# Shaping a minibinder against the toxin RelE, swap by swap

The target is RelE, an addiction module toxin from Bacillales, or possibly one domain of it. The site spans a short strand, a loop and the neighbouring helices, mixing aromatic and charged side chains. Our 69-residue minibinder meets it with its second and third helices.

Target sequence: MSKQKYESEFHPKFFDTLDDATDHMTEEEFSMFYELFEHERKILEKNPYNNSRECKYGILREKGFRTMTFHSKLPKNGTGDMRIIFEVNEETKIVFYFAVGKRINERPRPADDIYSKAENMLKESQWNNN

Starting binder: NDDDDEDEELVRFYARELVERADNASEGELSRLAMEALKAIGGSKRFWKRLKKVFDPVMAKVIERQRAQ

Folding the sequences together gives this model.
Amino acid sequence: MSKQKYESEFHPKFFDTLDDATDHMTEEEFSMFYELFEHERKILEKNPYNNSRECKYGILREKGFRTMTFHSKLPKNGTGDMRIIFEVNEETKIVFYFAVGKRINERPRPADDIYSKAENMLKESQWNNN
Amino acid sequence: NDDDDEDEELVRFYARELVERADNASEGELSRLAMEALKAIGGSKRFWKRLKKVFDPVMAKVIERQRAQ
Repeated sequence: MSKQKYESEFHPKFFDTLDDATDHMTEEEFSMFYELFEHERKILEKNPYNNSRECKYGILREKGFRTMTFHSKLPKNGTGDMRIIFEVNEETKIVFYFAVGKRINERPRPADDIYSKAENMLKESQWNNN
Repeated sequence: NDDDDEDEELVRFYARELVERADNASEGELSRLAMEALKAIGGSKRFWKRLKKVFDPVMAKVIERQRAQ
């Protein structure tokens, strides 16, 4: 049995990634996406590790970020098209949501891929925090 | 649709809250408020887009204020 153990916090640019991921959606598509996203977010608040994985490469891996796959619409077909990129602070029990968006699994990785966007956000934060 | 009128009031409420907190809120506080607003309007895209038009410049001011310190 899981208890809700974690609170949620959001990077200031998280909502920009949300908009980028959903700009093409109709009202009905957005509402469905939001319901699915909120469902996953509540799961993460109960256990941020059970249905997620560590990021495998680059600065996201180095900084200890995690990623969770989910579907933007019903019915669920194939592999989920979306990712939530986040980190967990165990001292404060906070799930920190960094970015959300579509995985574009092409080579070379396009700038619109959610991992590319998250990496850019990290580089900007480090520069600004100089 | 009558539900749209209630969401309209919520959008106005949260837009006012965002503006009123601009001088004193942290980035984190505004982000929490924005998520609270998105939940309150039931994930309505058109109302979220209206809130985001207020959120973006307010967040930009907060970020600039904090980076200037």

Every structure here, and every gain, loss or tie, is computed rather than measured. A script picks the swaps, always in the binder, and each mutant is compared with the template, the best design so far. Swaps come in pairs, so their individual effects can only be inferred.

## 1. Would Glu27Val/Ala34Asp be a stronger or weaker candidate?

Prediction: much weaker. In the template's second helix, Glu27 rests against target Pro12 and Ala34 against target Phe15. The mutant cannot be placed reliably. Aspartate may be the problem, since burying a charge beside an aromatic ring is costly.

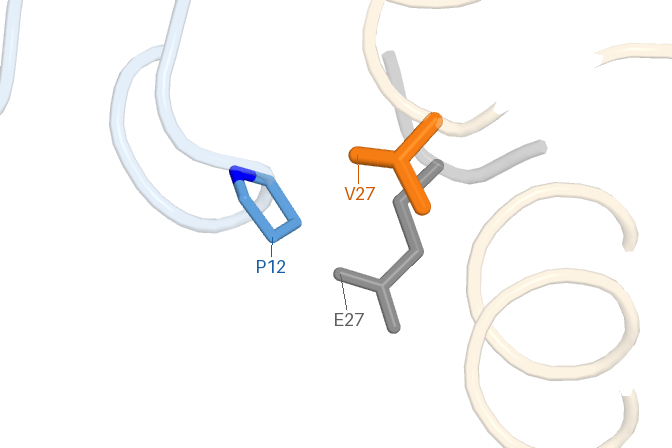
Glu27Val near target Pro12, with the old side chain gray, the new one orange and target residues blue. Only one of the repeated predictions is pictured each time, with dashes for its possible hydrogen bonds; the text counts only contacts that most of the models share.

## 2. Does Arg32Tyr/Leu38Phe strengthen binding?

Prediction: no, binding gets weaker. Leu38 leans on target Tyr34, while phenylalanine also reaches target Leu18, Phe30, Phe37 and Glu38. But binder Tyr32 finds no lasting partner, and losing arginine's salt bridge to target Glu9 may outweigh the extra packing.

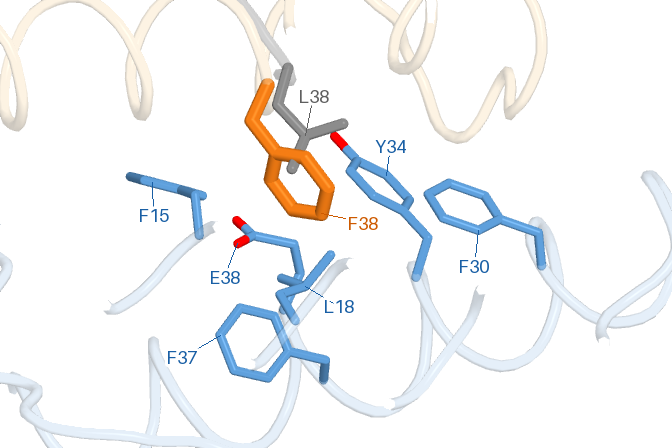
Leu38Phe with target Phe15, Leu18, Phe30, Tyr34, Phe37 and Glu38.

## 3. Does Asp56Ser/Ile63Phe reduce binding?

Prediction: yes, sharply. In the binder's third helix, Asp56 sits near the like-charged target Asp16, and Ile63 grazes target Pro12. Serine should ease the repulsion, yet no dependable complex emerges. The contacts leave this unexplained.

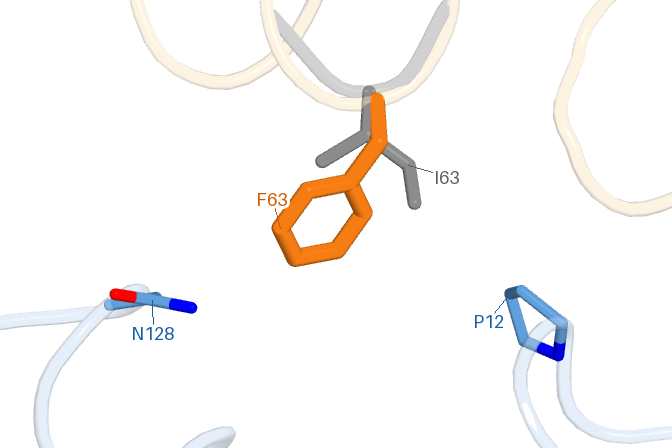
Ile63Phe overlaid on the template's pose, with target Pro12 and Asn128.

## 4. Would Glu27Leu/Lys45Leu be a stronger or weaker candidate?

Prediction: weaker, it seems. Binder Leu27 keeps the contact with target Pro12. Lys45, on the third helix, hydrogen-bonds to the backbone of target Thr22, Asp23 and Met25. Leucine still meets target Phe30 but has no amino group to make those bonds, the likely cost.

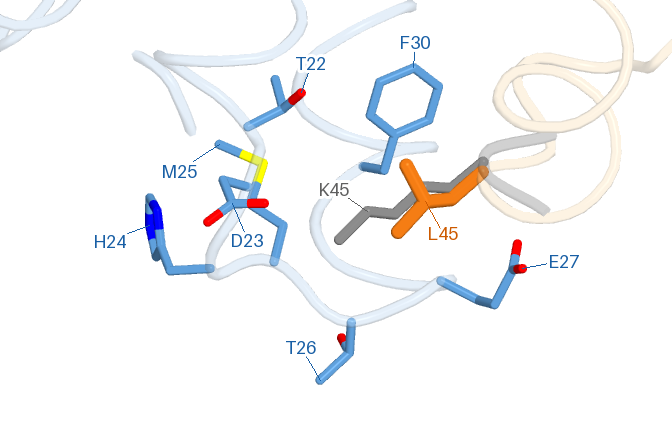
Lys45Leu beside target Thr22 through Glu27 and Phe30.

## 5. Does Ser31Gly/Lys52Ser strengthen binding?

Prediction: no, it weakens binding. Binder Ser31 hydrogen-bonds to the backbone of target Phe10, while Lys52 lies against target Phe15 and forms salt bridges with target Asp16 and Asp19. The swaps remove a hydroxyl and a charge, plausibly loosening both helices, and the binding position becomes uncertain.

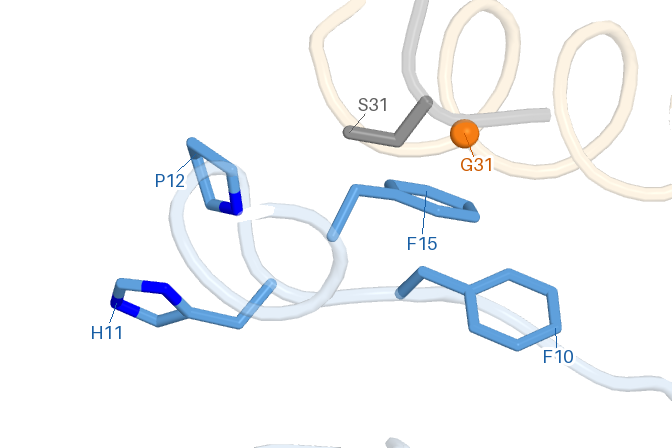
Ser31Gly with target Phe10, His11, Pro12 and Phe15.

## 6. Does Gly43Val/Arg67Tyr reduce binding?

Prediction: yes, it reduces it. Gly43, in the loop between the contacting helices, skims target Phe30, Ser31 and Tyr34. Binder Arg67 brushes target Asn128. The mutant has no trustworthy placement, perhaps because branched valine fits poorly in that loop.

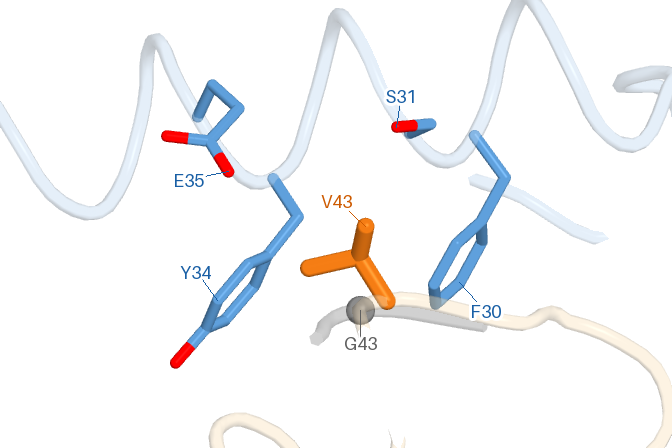
Gly43Val with target Phe30, Ser31, Tyr34 and Glu35.

## 7. Would Gly43Ala/Arg46Asp be a stronger or weaker candidate?

Prediction: weaker. Binder Ala43 gains contact with target Phe30 and Tyr34. Asp46 keeps arginine's backbone hydrogen bond to target Glu27 but puts a negative charge beside that acid. Repulsion, lost loop flexibility or both could be responsible.

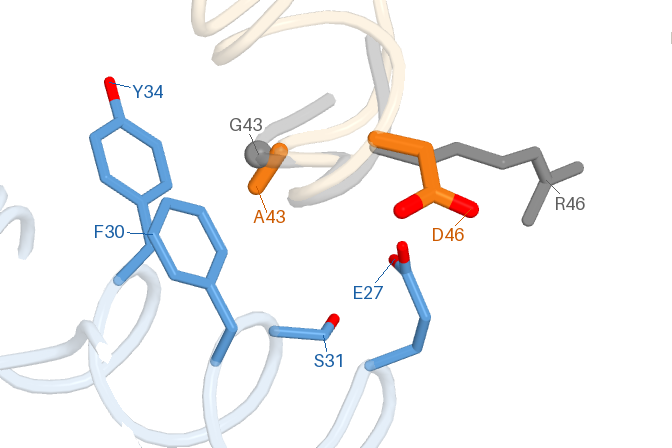
Gly43Ala/Arg46Asp with target Glu27, Phe30, Ser31 and Tyr34.

## 8. Does Gly28Val/Ala34Met strengthen binding?

Prediction: yes, it strengthens binding. Gly28 has no stable partner, whereas valine nestles against target Glu9. Met34 keeps alanine's contact with target Phe15, using a longer, flexible, nonpolar side chain. Closer packing probably helps, even though binder Lys52 loses its salt bridge to target Asp19. This mutant becomes the template.

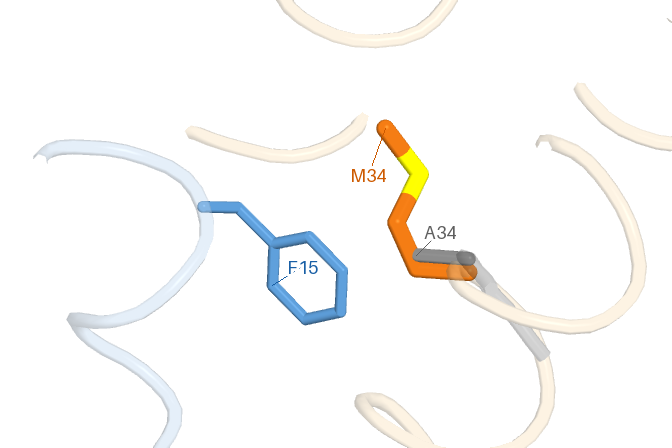
Ala34Met beside target Phe15.

## 9. Does Gly43Ser/Asp56Ser reduce binding?

Prediction: yes, binding drops. Binder Ser43 touches target Ser31, and Ser56 removes the like charge near target Asp16. However, binder Trp48 loses its hydrogen bond to target Asp19. Valine, alanine and serine at 43 all appear in losing mutants, suggesting that the loop prefers glycine.

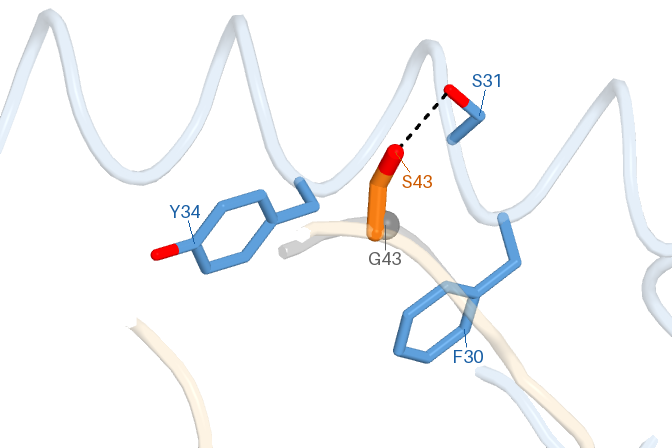
Gly43Ser with target Phe30, Ser31 and Tyr34.

## 10. Would Lys39Tyr/Phe55Leu be a stronger or weaker candidate?

Prediction: weaker, it seems. Binder Lys39 faces the similarly positive target Arg41. Tyrosine replaces that repulsion with a hydrogen bond and also contacts target Glu38. Binder Leu55 still meets target Phe15, but giving up ring-to-ring packing may cost more than tyrosine gains.

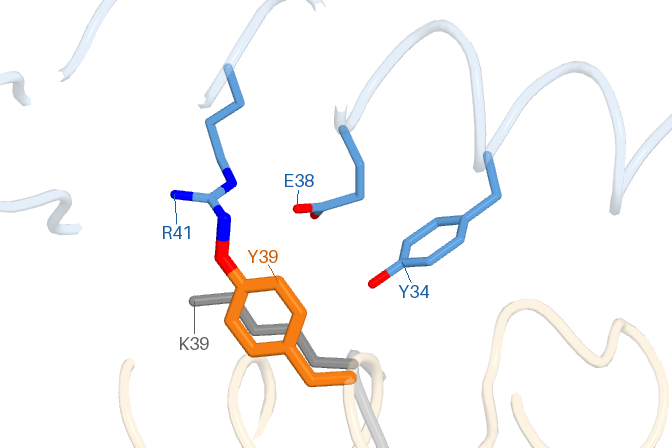
Lys39Tyr with target Tyr34, Glu38 and Arg41.

## 11. Does Ser44Ala/Asp56Glu strengthen binding?

Prediction: no, binding gets weaker. Loop residue Ala44, like serine, only grazes target Glu27 and Phe30, and Glu56 keeps a negative charge near target Asp16. Binder Arg46 even gains a salt bridge to target Glu27, so the contacts do not explain the decline.

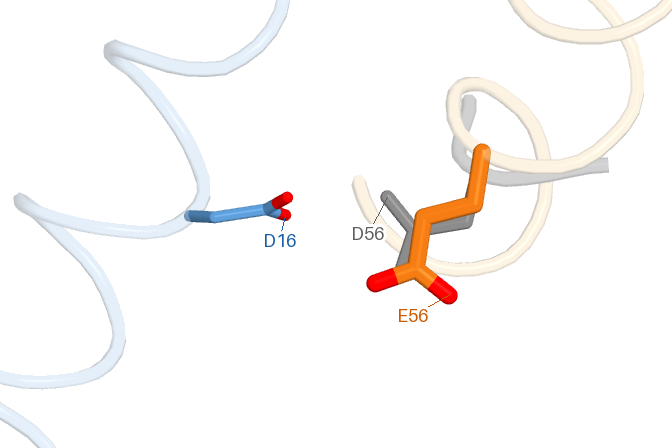
Asp56Glu beside target Asp16.

## 12. Does Val28Ala/Leu38Lys reduce binding?

Prediction: yes, by a large margin. Alanine trims the side chain that meets target Glu9, and lysine puts a charge where leucine lies against target Tyr34. No credible complex results, possibly because that largely nonpolar patch accommodates a charge poorly.

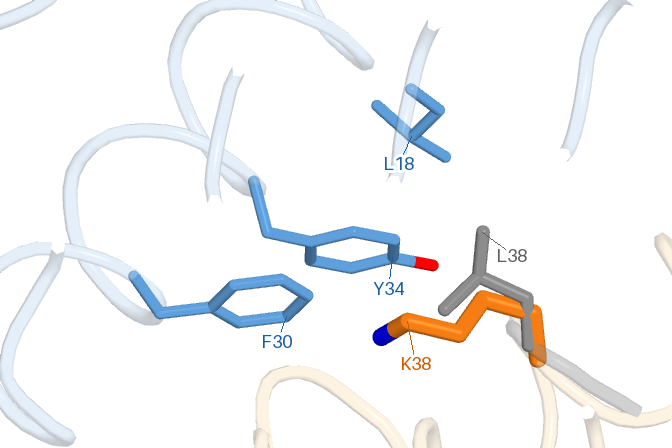
Leu38Lys with target Leu18, Phe30 and Tyr34.

## 13. Would Arg32His/Met35Val be a stronger or weaker candidate?

Prediction: weaker. Binder His32 touches target Glu9 and hydrogen-bonds to the backbone of target Ser8, but the salt bridge is gone. Val35 retains methionine's contacts with target Phe10 and Phe15, though it is shorter and less suited to a helix. Either change could hurt.

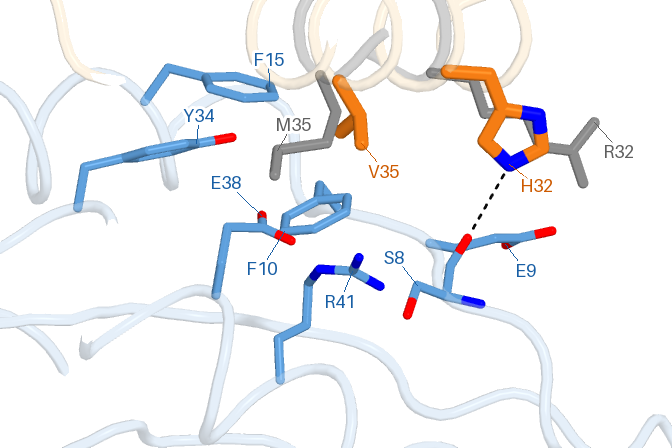
Arg32His/Met35Val with target Ser8, Glu9, Phe10, Phe15, Tyr34, Glu38 and Arg41.

## 14. Does Lys39Glu/Trp48Phe strengthen binding?

Prediction: yes, greatly. Reversing the charge at binder position 39 turns repulsion into salt bridges with target Arg41 and Lys42, although target Glu38 is nearby. Glu39 also makes a backbone hydrogen bond with target Tyr34.

Binder Phe48 gives up tryptophan's hydrogen bond to target Asp19 and its contact with target Phe15, but stays against target Leu18, Asp19 and Phe30. Charge matching is the likeliest explanation, though a smaller ring may also fit better. Both swaps join the template.

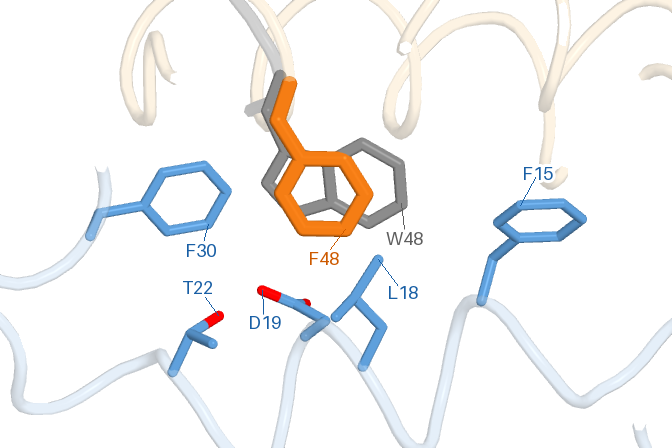
Trp48Phe with target Phe15, Leu18, Asp19, Thr22 and Phe30.

## 15. Does Glu27Pro/Phe55Tyr reduce binding?

Prediction: no, it increases it. Binder Tyr55 keeps a ring against target Phe15 and adds a hydrogen bond to the backbone of target Pro12. Binder Phe48 now reaches target Phe15 too. Pro27 touches target Pro12 less than glutamate does, but may steady the start of its helix. Both swaps carry forward.

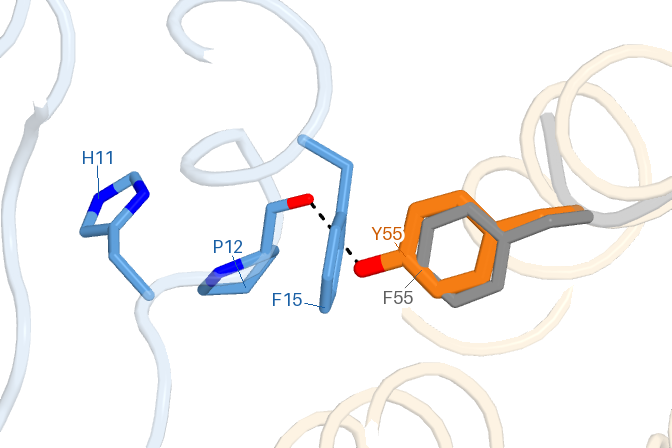
Phe55Tyr with target His11, Pro12 and Phe15.

## 16. Would Arg21Ala/Leu38Phe be a stronger or weaker candidate?

Prediction: neither; it seems equivalent. Position 21, on the binder's first helix, has no consistent target contact either way. Phe38 extends leucine's reach to target Leu18, Phe30 and Phe37, while binder Met35 loses target Tyr34 and binder Lys45 loses its bond to target Thr22.

The tie hints that Arg32Tyr is the costly swap in mutant 2, although the templates differ. The current template stays.

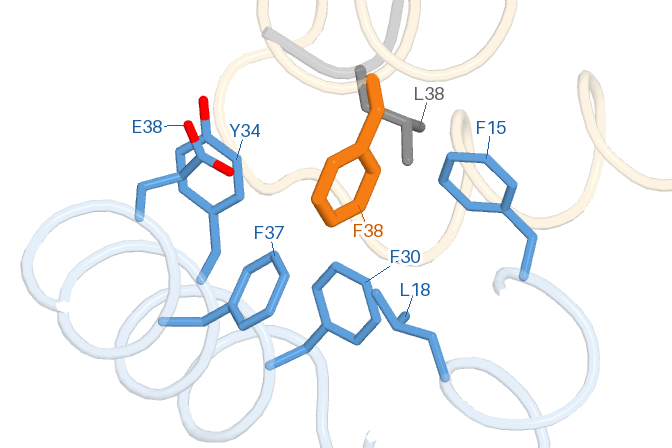
Leu38Phe among target Phe15, Leu18, Phe30, Tyr34, Phe37 and Glu38.

## 17. Does Met35Thr/Arg67Lys strengthen binding?

Prediction: no, binding gets far weaker. Binder Met35 spans target Phe10, Phe15, Tyr34 and Arg41, but short, polar threonine reaches only Phe10. Binder Lys67 lets go of target Asn128, and Glu39 loses its salt bridge to target Lys42. A gap in the middle of the interface is a plausible cause.

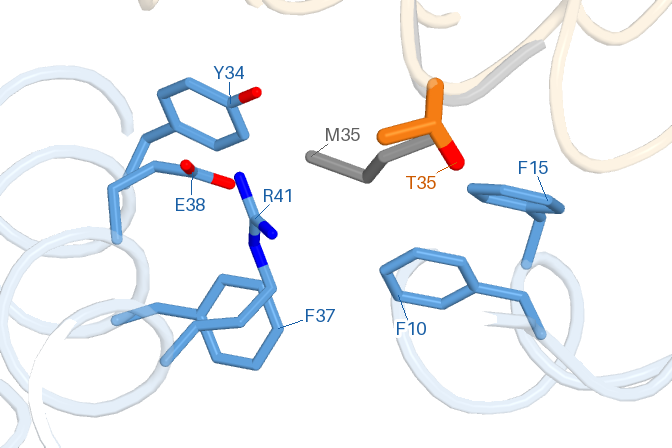
Met35Thr with target Phe10, Phe15, Tyr34, Phe37, Glu38 and Arg41.

## 18. Does Lys49Asn/Lys52Arg reduce binding?

Prediction: yes, severely. Binder Lys49 forms salt bridges with target Asp19 and Asp23, which neutral asparagine cannot. Arg52 preserves lysine's bridges to target Asp16 and Asp19, but binder Met35 loses contact with target Phe15. The missing charge may matter most, though bulkier arginine could also disturb the packing.

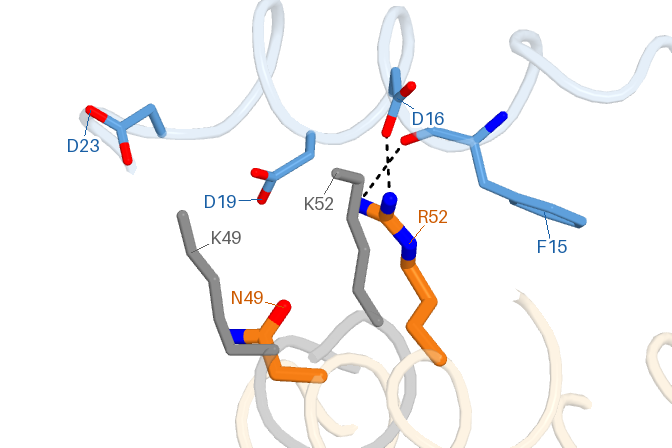
Lys49Asn/Lys52Arg with target Phe15, Asp16, Asp19 and Asp23.

## What this target wants

The best design is mutant 15, carrying Glu27Pro/Gly28Val/Ala34Met/Lys39Glu/Trp48Phe/Phe55Tyr. It has a confidently modelled interface and is predicted to bind far better than the start.

Final binder: NDDDDEDEELVRFYARELVERADNASPVELSRLMMEALEAIGGSKRFFKRLKKVYDPVMAKVIERQRAQ

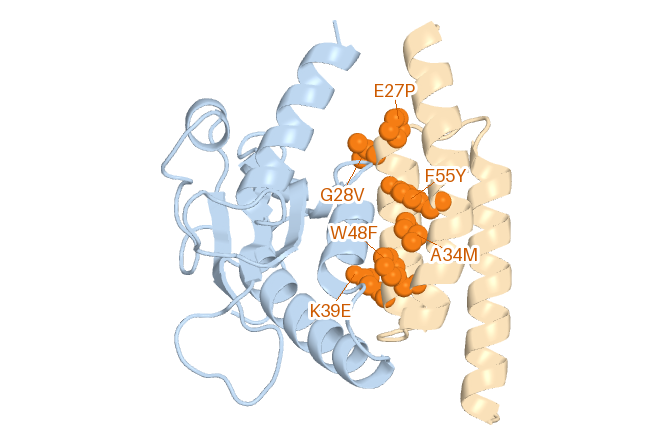
The final complex, with the target pale blue, the binder pale orange and side chains that differ from the start as orange spheres.

The predictions favor a nonpolar centre. Binder Met34, Met35, Leu38 and Phe48 cover the patch formed by target Phe10, Phe15, Leu18, Phe30 and Tyr34, with phenylalanine apparently tolerated at 38. Binder Tyr55 adds a ring that can also hydrogen-bond, and Val28 adds packing at the edge.

Around that centre, they favor opposite charges: binder Arg32 for target Glu9, Glu39 for target Arg41 and Lys42, and Lys49 and Lys52 for target Asp16, Asp19 and Asp23. Binder Ser31 and Lys45 supply hydrogen bonds to the target's backbone.

With the caution that no swap is tested alone, the predictions argue against charges at binder positions 34 and 38, short branched side chains at 35, an acid at 46, replacing Gly43, and stripping the polar groups from 31, 45, 49 or 52.